A glutamate sits at the very end of this target, a DUF4440 domain-containing protein from Flavobacteriaceae, adding its negative charge to a surface built mostly of beta strands. The starting design, a 94-residue minibinder, lay across that surface with its own strands and loops.

Target sequence: MNLNKCLALLLFISISCKQASPTVDIEKDNAAIRNVLEQSAIDWSKGDLEGYMNAYWESEELQFIGSKGVTYGWEKTLSNYKKGYPTAAHTGTLTFDIIHVDFLAKGVYSVVGKYHLDRTVGEANGIFTLLFKQIDGKWKIIVDHSE

Starting binder: MEIARPLDDDLSLLFASGGRDEDGEPKYWLRFILVDGKLHMTVIDLEKKIIYRFRLPATPEEFEKYFEEAEELAEELKDEDPEEVFRRFKEKYQ

Here is the predicted structure of the unmutated complex.
């Protein structure tokens, strides 16, 4: 086995180095996206809305599509969450039921799921579709459609 | 039906809900997402957790046209089973 292949390639195929198209690993991306969502639910459930927003693209171009229309921008979206969920009684415990994580293109996935809020002011449930884009090596929500 | 706005020249999207039951809950969602010159048309059965999908080449201008046509068709089909909704979309665009 020549040095060129040995260094980059071959471990029983690690291989894959030279001849592979290393462009997309859907299972790895799926797991990473699910981890982002899990961490966001943990942060929300601690009442940490800024931490929850770490899952979101910190940009003026972020789109949040809710029952009252579209909110543009990370800062405005966070402000709306603080206004709508001013106390721990309002944030409660957030859990997700992820229905699908779907590959659209390299660095672009969509997620369909349901959320549940267990709160002292009353339960809430909804359905969401999220668009994730990989930005600077991190998976970020760039569009959130929630009902 | 709810509609998302395009983000940029390389990524455009439409999200819509349809087929509401007696309790007002949607039976399916529509996703039209244009990325890398390819339009992904998806119907999502929310109860059965089944995704029906096909795709075709499209320009941003064609996306806008298909969106308008899809919105009209989705309203016509609002009470249909999600699999039938998908079949009608696929038939219309293939």
């Amino acid at each position: 086995m020549n040095l060129n292949k040995c260094l980059a390639l071959l471990l029983f195929i690690s291989i894959s180095c030279k001849q592979a198209s290393p462009t997309v690993d859907i299972e790895k991306d799926n797991a990473a996206i699910r981890n982002v969502l899990e961490q966001s639910a943990i942060d929300w459930s601690k009442g940490d809305l800024e931490g929850y927003m770490n899952a979101y693209w910190e940009s003026e171009e972020l789109q949040f599509i809710g029952s009252k229309g579209v909110t543009y921008g990370w800062e405005k979206t966070l402000s709306n969450y603080k206004k709508g969920y001013p106390t721990a009684a309002h944030t409660g415990t957030l859990t997700f039921d992820i229905i699908h994580v779907d590959f659209l293109a390299k660095g672009v996935y969509s997620v369909v799921g349901k959320y549940h809020l267990d709160r002292t002011v009353g339960e809430a449930n909804g359905i969401f579709t999220l668009l994730f884009k990989q930005i600077d090596g991190k998976w970020k929500i760039i569009v959130d459609h929630s009902e | 039906m709810e509609i998302a706005r395009p983000l940029d020249d390389d990524l455009s999207l439409l999200f819509a809900s349809g087929g509401r039951d007696e309790d007002g809950e949607p039976k399916y969602w529509l996703r039209f997402i244009l990325v890398d010159g390819k339009l992904h048309m998806t119907v999502i059965d929310l109860e059965k957790k089944i995704i029906y999908r096909f795709r075709l080449p499209a320009t941003p201008e064609e996306f806008e046209k298909y969106f308008e046509e899809a919105e009209e068709l989705a309203e016509e089909l609002k009470d249909e089973d999600p699999e039938e909704v998908f079949r009608r979309f696929k038939e219309k665009y293939q």

All the structures and effects on binding described here came from computer prediction, not from laboratory measurement.

At the start, the binder's Ser17 and Arg20 met that terminal glutamate, Glu147, while its Leu7, Trp29, Ile33 and Val35 rested against largely hydrophobic target residues. In each round, a script mutated the parent, meaning the best design up to that point, and the variant was compared with it.

## Round 1: V35W and I51Q

The V35W/I51Q variant's predicted affinity for the target fell sharply, and no reliable complex emerged. In the parent, binder Val35 on strand 2 lay against the target's Leu104 and Ala105, and binder Ile51 on strand 4 against its His100. Extra bulk at the first site or polarity at the second could have spoiled the fit. Neither mutation was kept.

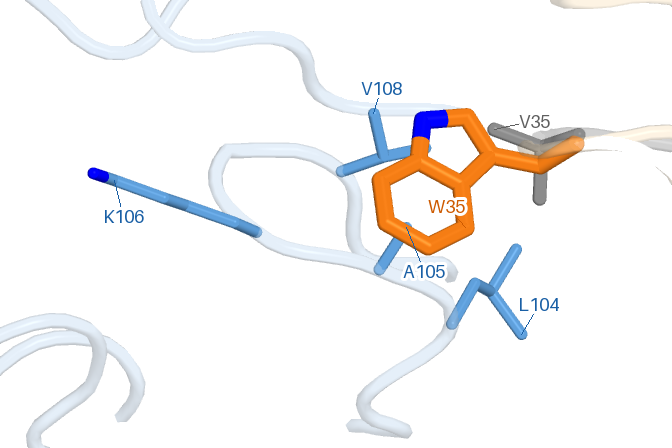
V35W laid onto the parent's pose near target Leu104 and Ala105, with the old side chain gray, the new one orange and target residues blue. Only one of the repeated predictions is pictured each time, with dashes for its possible hydrogen bonds; the text follows the consensus of the predictions, so the two can differ.

## Round 2: L7V, L11D and A16L

In this binder, L7V, L11D and A16L together were predicted to reduce binding greatly, leaving the pose uncertain. The binder's loop leucines had covered target Gln63, Ile142 and Val143 (Leu7) and Leu131 (Leu11), while Ala16 had no stable partner. Shortening one leucine and charging the other plausibly weakened this hydrophobic patch. The parent stayed.

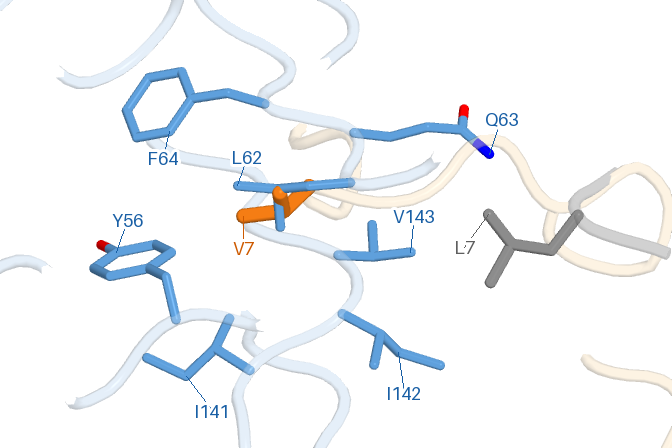
L7V laid onto the parent's pose near target Gln63, Ile142 and Val143.

## Round 3: W29Y and I50V

With W29Y and I50V, computed affinity roughly matched the parent's. Binder Trp29, on strand 2, had leaned on the target's Val112, Ile127, Phe128 and Thr129. Tyrosine instead lay against target His145 and Glu147 and hydrogen-bonded to the latter, perhaps an even trade. Binder position 50 gave up only a faint contact with target His100. Both mutations were dropped.

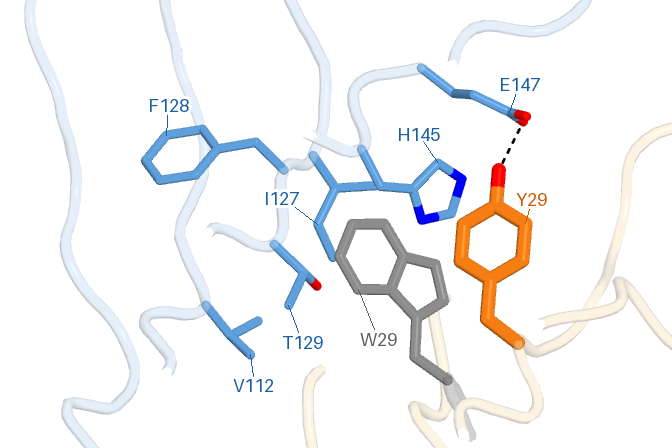
W29Y with target Ile127, Thr129, His145 and Glu147.

## Round 4: W29R and K49T

The W29R/K49T variant's modelled affinity increased. Where tryptophan had offered mainly nonpolar contact, binder Arg29 hydrogen-bonded to the target backbone at Ile127, His145 and Glu147 and lay alongside His145 and Ser146. Arginine's long reach and several hydrogen-bond donors seem well suited to this chain end.

On binder strand 4, K49T gave up contacts with target Ile99 and His100 and a salt bridge to Asp97, settling against Lys114 and Ile127 instead. The credit could not be divided here, and both mutations were carried forward.

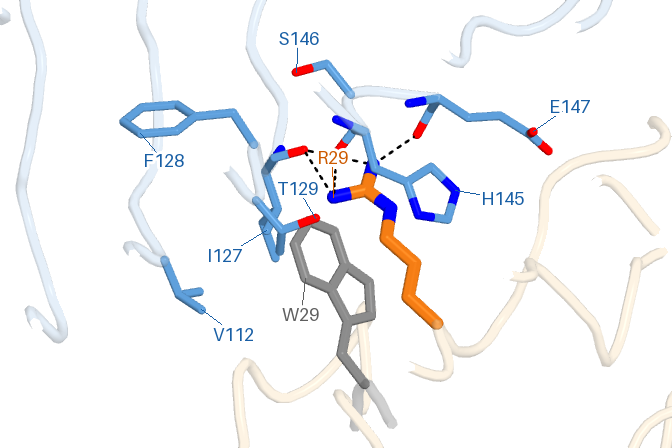
W29R with target Ile127, His145, Ser146 and Glu147.

## Round 5: R31H

R31H was predicted to boost binding. Binder Arg31, Arg29's neighbor on the face of strand 2, had hydrogen-bonded to target Ser110. Histidine kept the contact with target Thr129 and bonded to His145 instead. A compact, mostly uncharged ring may fit better beside Arg29 than a second long cation. This variant became the parent.

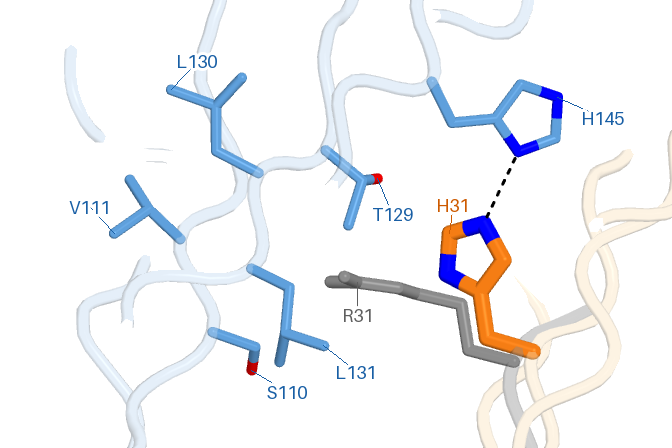
R31H with target Ser110, Thr129 and His145.

## Round 6: A16P

With A16P on the binder, computed affinity dropped far below the parent's, and the complex could not be placed with confidence. Binder Ala16 had only grazed target His145, so lost contact explains little. Proline lacks a backbone NH and probably disrupted strand 1, between the binder's interface residues Phe15 and Ser17. Alanine stayed.

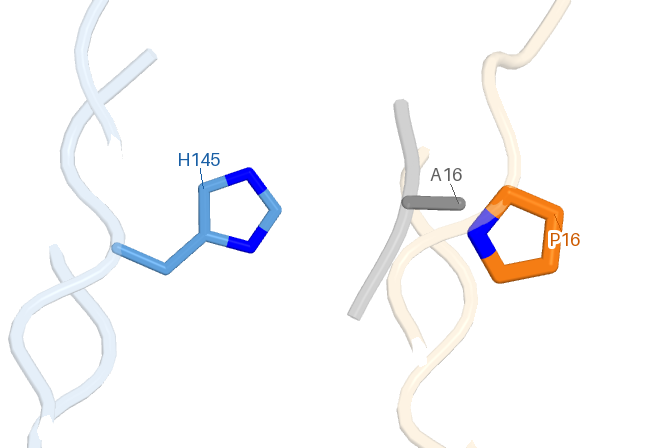
A16P laid onto the parent's pose beside target His145.

## Round 7: A4V, L13S and D36M

The predicted affinity of the A4V/L13S/D36M variant decreased steeply, for reasons the contacts do not reveal. Binder Val4 actually gained contact, reaching target Gln63, Ile65 and Val70. Binder position 13 still brushed target Leu131 and Val143, and position 36 still brushed Ala105. Serine may have destabilized strand 1, but that is a guess. None was kept.

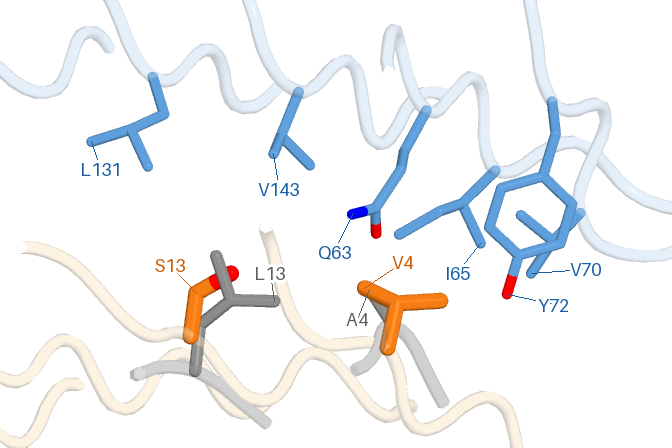
A4V and L13S with target Gln63, Ile65, Val70, Leu131 and Val143.

## Round 8: D10E

In this binder, D10E left predicted binding about the same. Neither acid at this loop position engaged the target consistently, so an extra methylene presumably had little to alter. The parent was retained.

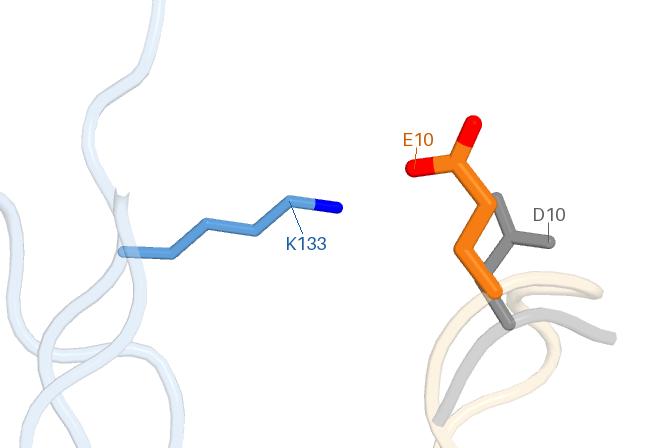
D10E near target Lys133.

## Round 9: R55N

With R55N, modelled affinity stayed level with the parent's. Binder Arg55, on strand 4, had formed a salt bridge with target Asp102, whereas asparagine found no lasting partner. The bridge apparently added little, as is common for ion pairs that compete with water. The mutation was not adopted.

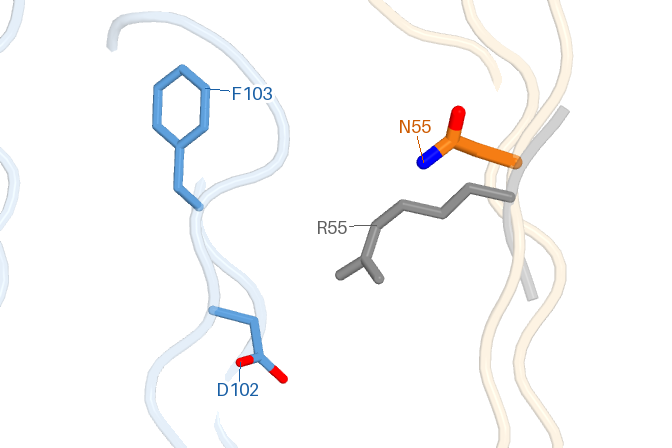
R55N near target Asp102 and Phe103.

## Round 10: A16F and V35W

The A16F/V35W variant's computed affinity decreased by a large margin. Binder Trp35 reached target Ala105 and Val108 but left Leu104, and binder Phe16 made no regular contact. Elsewhere, the binder's Arg29 lost its backbone bonds to target Ile127 and Glu147 despite gaining a salt bridge to Glu147, and His31 lost its bond to His145. Added bulk may have shifted the binder, though either mutation could be responsible. Both were discarded.

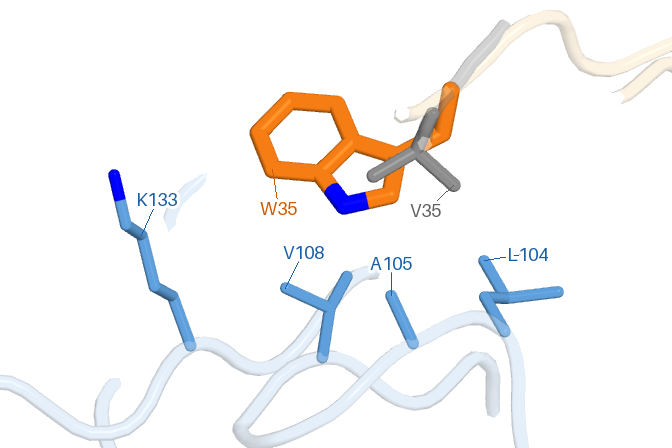
V35W with target Leu104, Ala105 and Val108.

## Round 11: E25N, T42I and I51L

Together, E25N, T42I and I51L were predicted to strengthen binding. Binder position 25, in a loop, stayed clear of the target. Ile42 on binder strand 3 made a new, light contact with target Ser110, and binder Leu51 kept target His100 and Val112 while losing Ile99. The binder's Ile44 also moved from target Val112 to Thr129. These small shifts single out no cause, and all three mutations entered the parent.

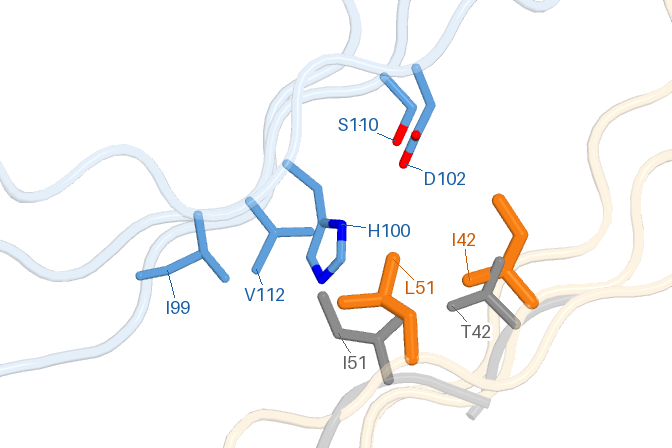
I51L and T42I with target Ile99, His100, Ser110 and Val112.

## Round 12: D8T, P26A and L46N

With D8T, P26A and L46N, all in binder loops, expected affinity was close to the parent's. Thr8 still touched target Lys133 but without the salt bridge, Ala26 lost proline's contact with target Glu147, and Asn46 met target Ile127 as leucine had. These positions appear forgiving, unless their effects cancelled. The parent stayed.

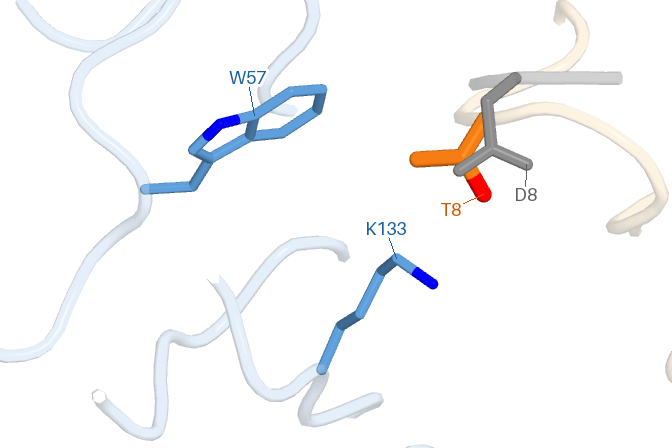
D8T near target Trp57 and Lys133.

## Round 13: R5P, L11Q and T49A

The R5P/L11Q/T49A variant's predicted affinity fell heavily, with no dependable pose. Binder Arg5 had made a backbone hydrogen bond to target Gln63 and rested on Tyr72, an arrangement proline could disturb. Binder Leu11 had skimmed target Val108 and Ile142, and Thr49 had met target Lys114 and Ile127. Any of these losses might have mattered, and none of the mutations was retained.

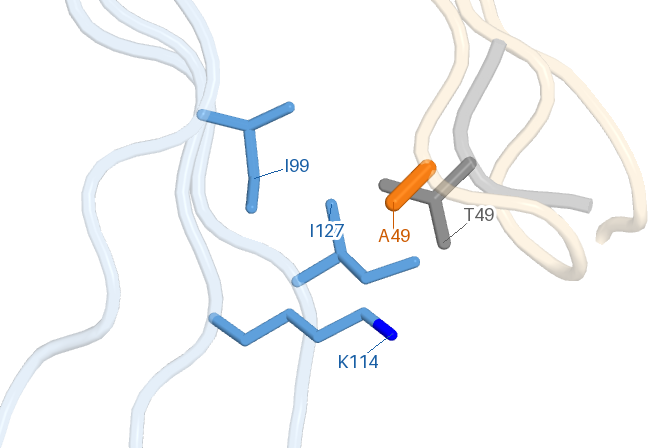
T49A laid onto the parent's pose near target Lys114 and Ile127.

## Round 14: L7Y, D10E and S17D

In this binder, L7Y, D10E and S17D were computed to reduce binding markedly. Binder Leu7 had nestled against target Trp57, Glu61 and Ile142, contacts that tyrosine did not keep. Binder Asp17 lost serine's hydrogen bond to target Glu147, plausibly through charge repulsion, and the salt bridge from binder Arg20 to Glu147 vanished too. D10E, again out of contact and neutral when tried alone, was the least likely cause. The variant was set aside.

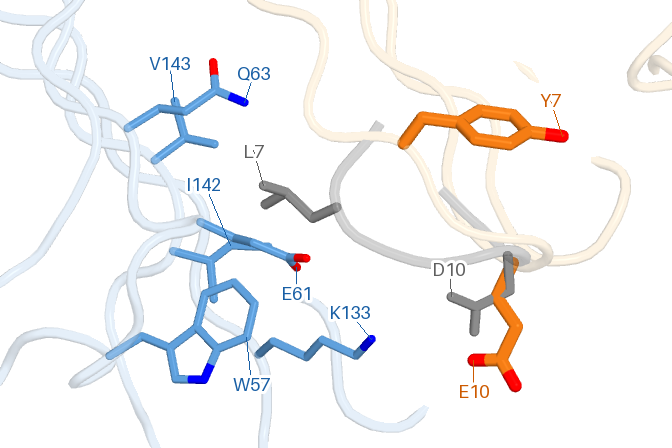
L7Y and D10E with target Trp57, Glu61, Lys133 and Ile142.

## Round 15: E2A

With E2A, predicted affinity was essentially the parent's. Glu2, near the binder's N-terminus, had rested against target Ile65, which alanine only just reached. That contact seemingly contributed little, and the parent was unchanged.

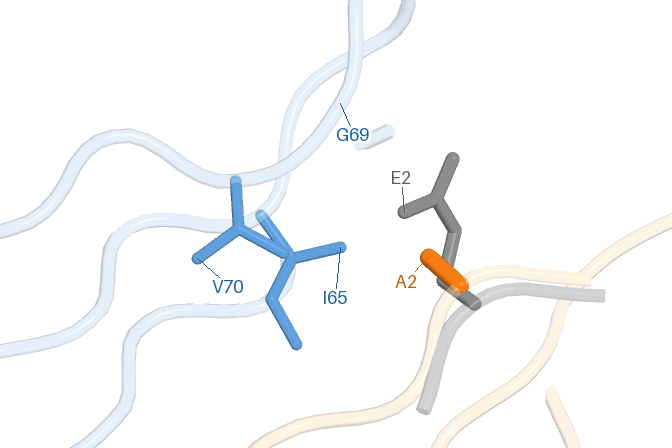
E2A near target Ile65 and Val70.

## Round 16: R29W

The R29W variant's modelled affinity decreased. The restored tryptophan touched target Ile127, Phe128 and His145 through Glu147, but lacked arginine's hydrogen bonds to the target backbone and Thr129. Binder Arg20 also lost its salt bridge to target Glu147. This reversal isolated position 29 and suggested that arginine's polar network was worth more than aromatic surface. Arg29 stayed.

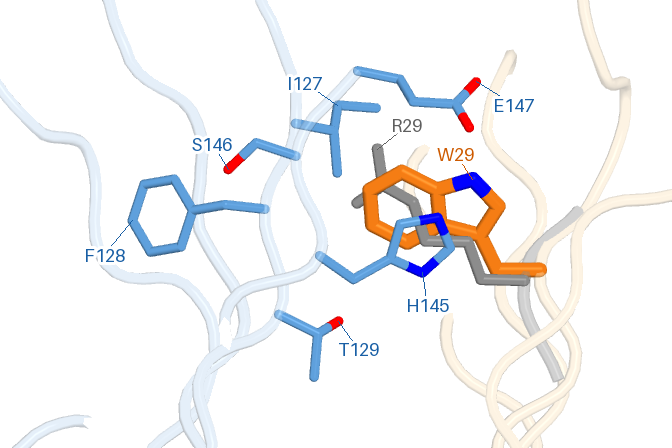
R29W with target Ile127, Thr129, His145, Ser146 and Glu147.

## Round 17: E2D, D10M and L46R

E2D, D10M and L46R were predicted to weaken binding severely, and no convincing pose was found. Binder Glu2 had touched target Ile65, Leu46 had touched target Ile127, and Asp10 had no partner. Each position had tolerated another substitution, so the old contacts do not explain the result. Arginine might sit poorly by the hydrophobic Ile127, but it was not tested alone. The parent stayed.

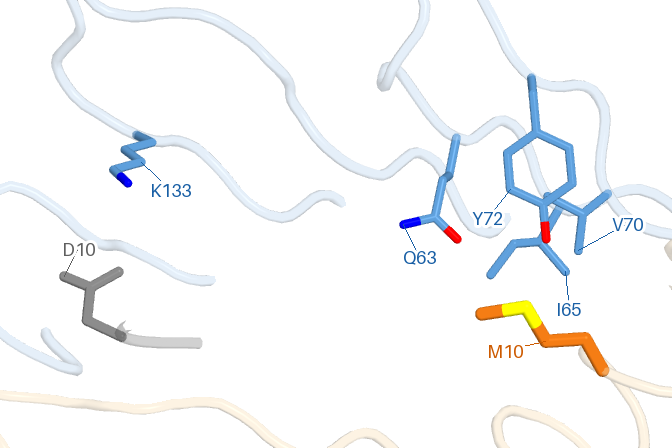
D10M laid onto the parent's pose, with target Gln63, Ile65 and Lys133.

## Round 18: R53Q

With R53Q, computed affinity was about equal to the parent's. Binder Arg53, on strand 4, had formed a salt bridge with target Asp102, which glutamine merely grazed. As in round 9, pairing with this aspartate appeared to add little. The mutation was not kept.

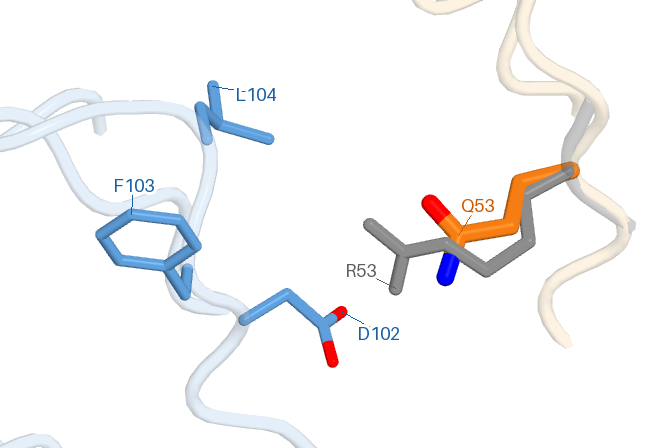
R53Q near target Asp102, Phe103 and Leu104.

## The final design

The best design came from round 11 and carried E25N, W29R, R31H, T42I, K49T and I51L. Its predicted binding was far better than the starting design's, and its interface was modelled with confidence.

Final binder: MEIARPLDDDLSLLFASGGRDEDGNPKYRLHFILVDGKLHMIVIDLEKTILYRFRLPATPEEFEKYFEEAEELAEELKDEDPEEVFRRFKEKYQ

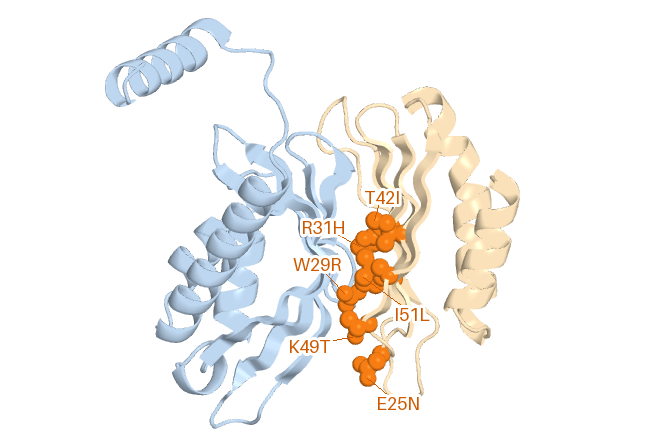
The final complex, with the target pale blue, the binder pale orange and side chains that differ from the start as orange spheres.

## What this target wants

The predictions favor polar partners for the target's C-terminal end. The clearest are arginine at binder position 29, bonding to the backbone at target Ile127 and His145 through Glu147, and histidine at 31, meeting target Thr129 and His145. Binder Ser17 and Arg20 complement the negative charge of target Glu147.

Around that center, the favored design uses moderately sized nonpolar side chains: binder Leu7 against target Trp57 and Ile142, Ile33 and Val35 against target Leu104, and Leu51 against target His100 and Val112. Individual salt bridges to target Asp102 look optional.

The predictions argue against proline at binder position 16 and a return to tryptophan at 29. More tentatively, since these changes came in combinations, they discourage bulk at 16 or 35, replacing Leu7, polar residues at 11 or 13, and an acid at 17 facing the target's terminal glutamate.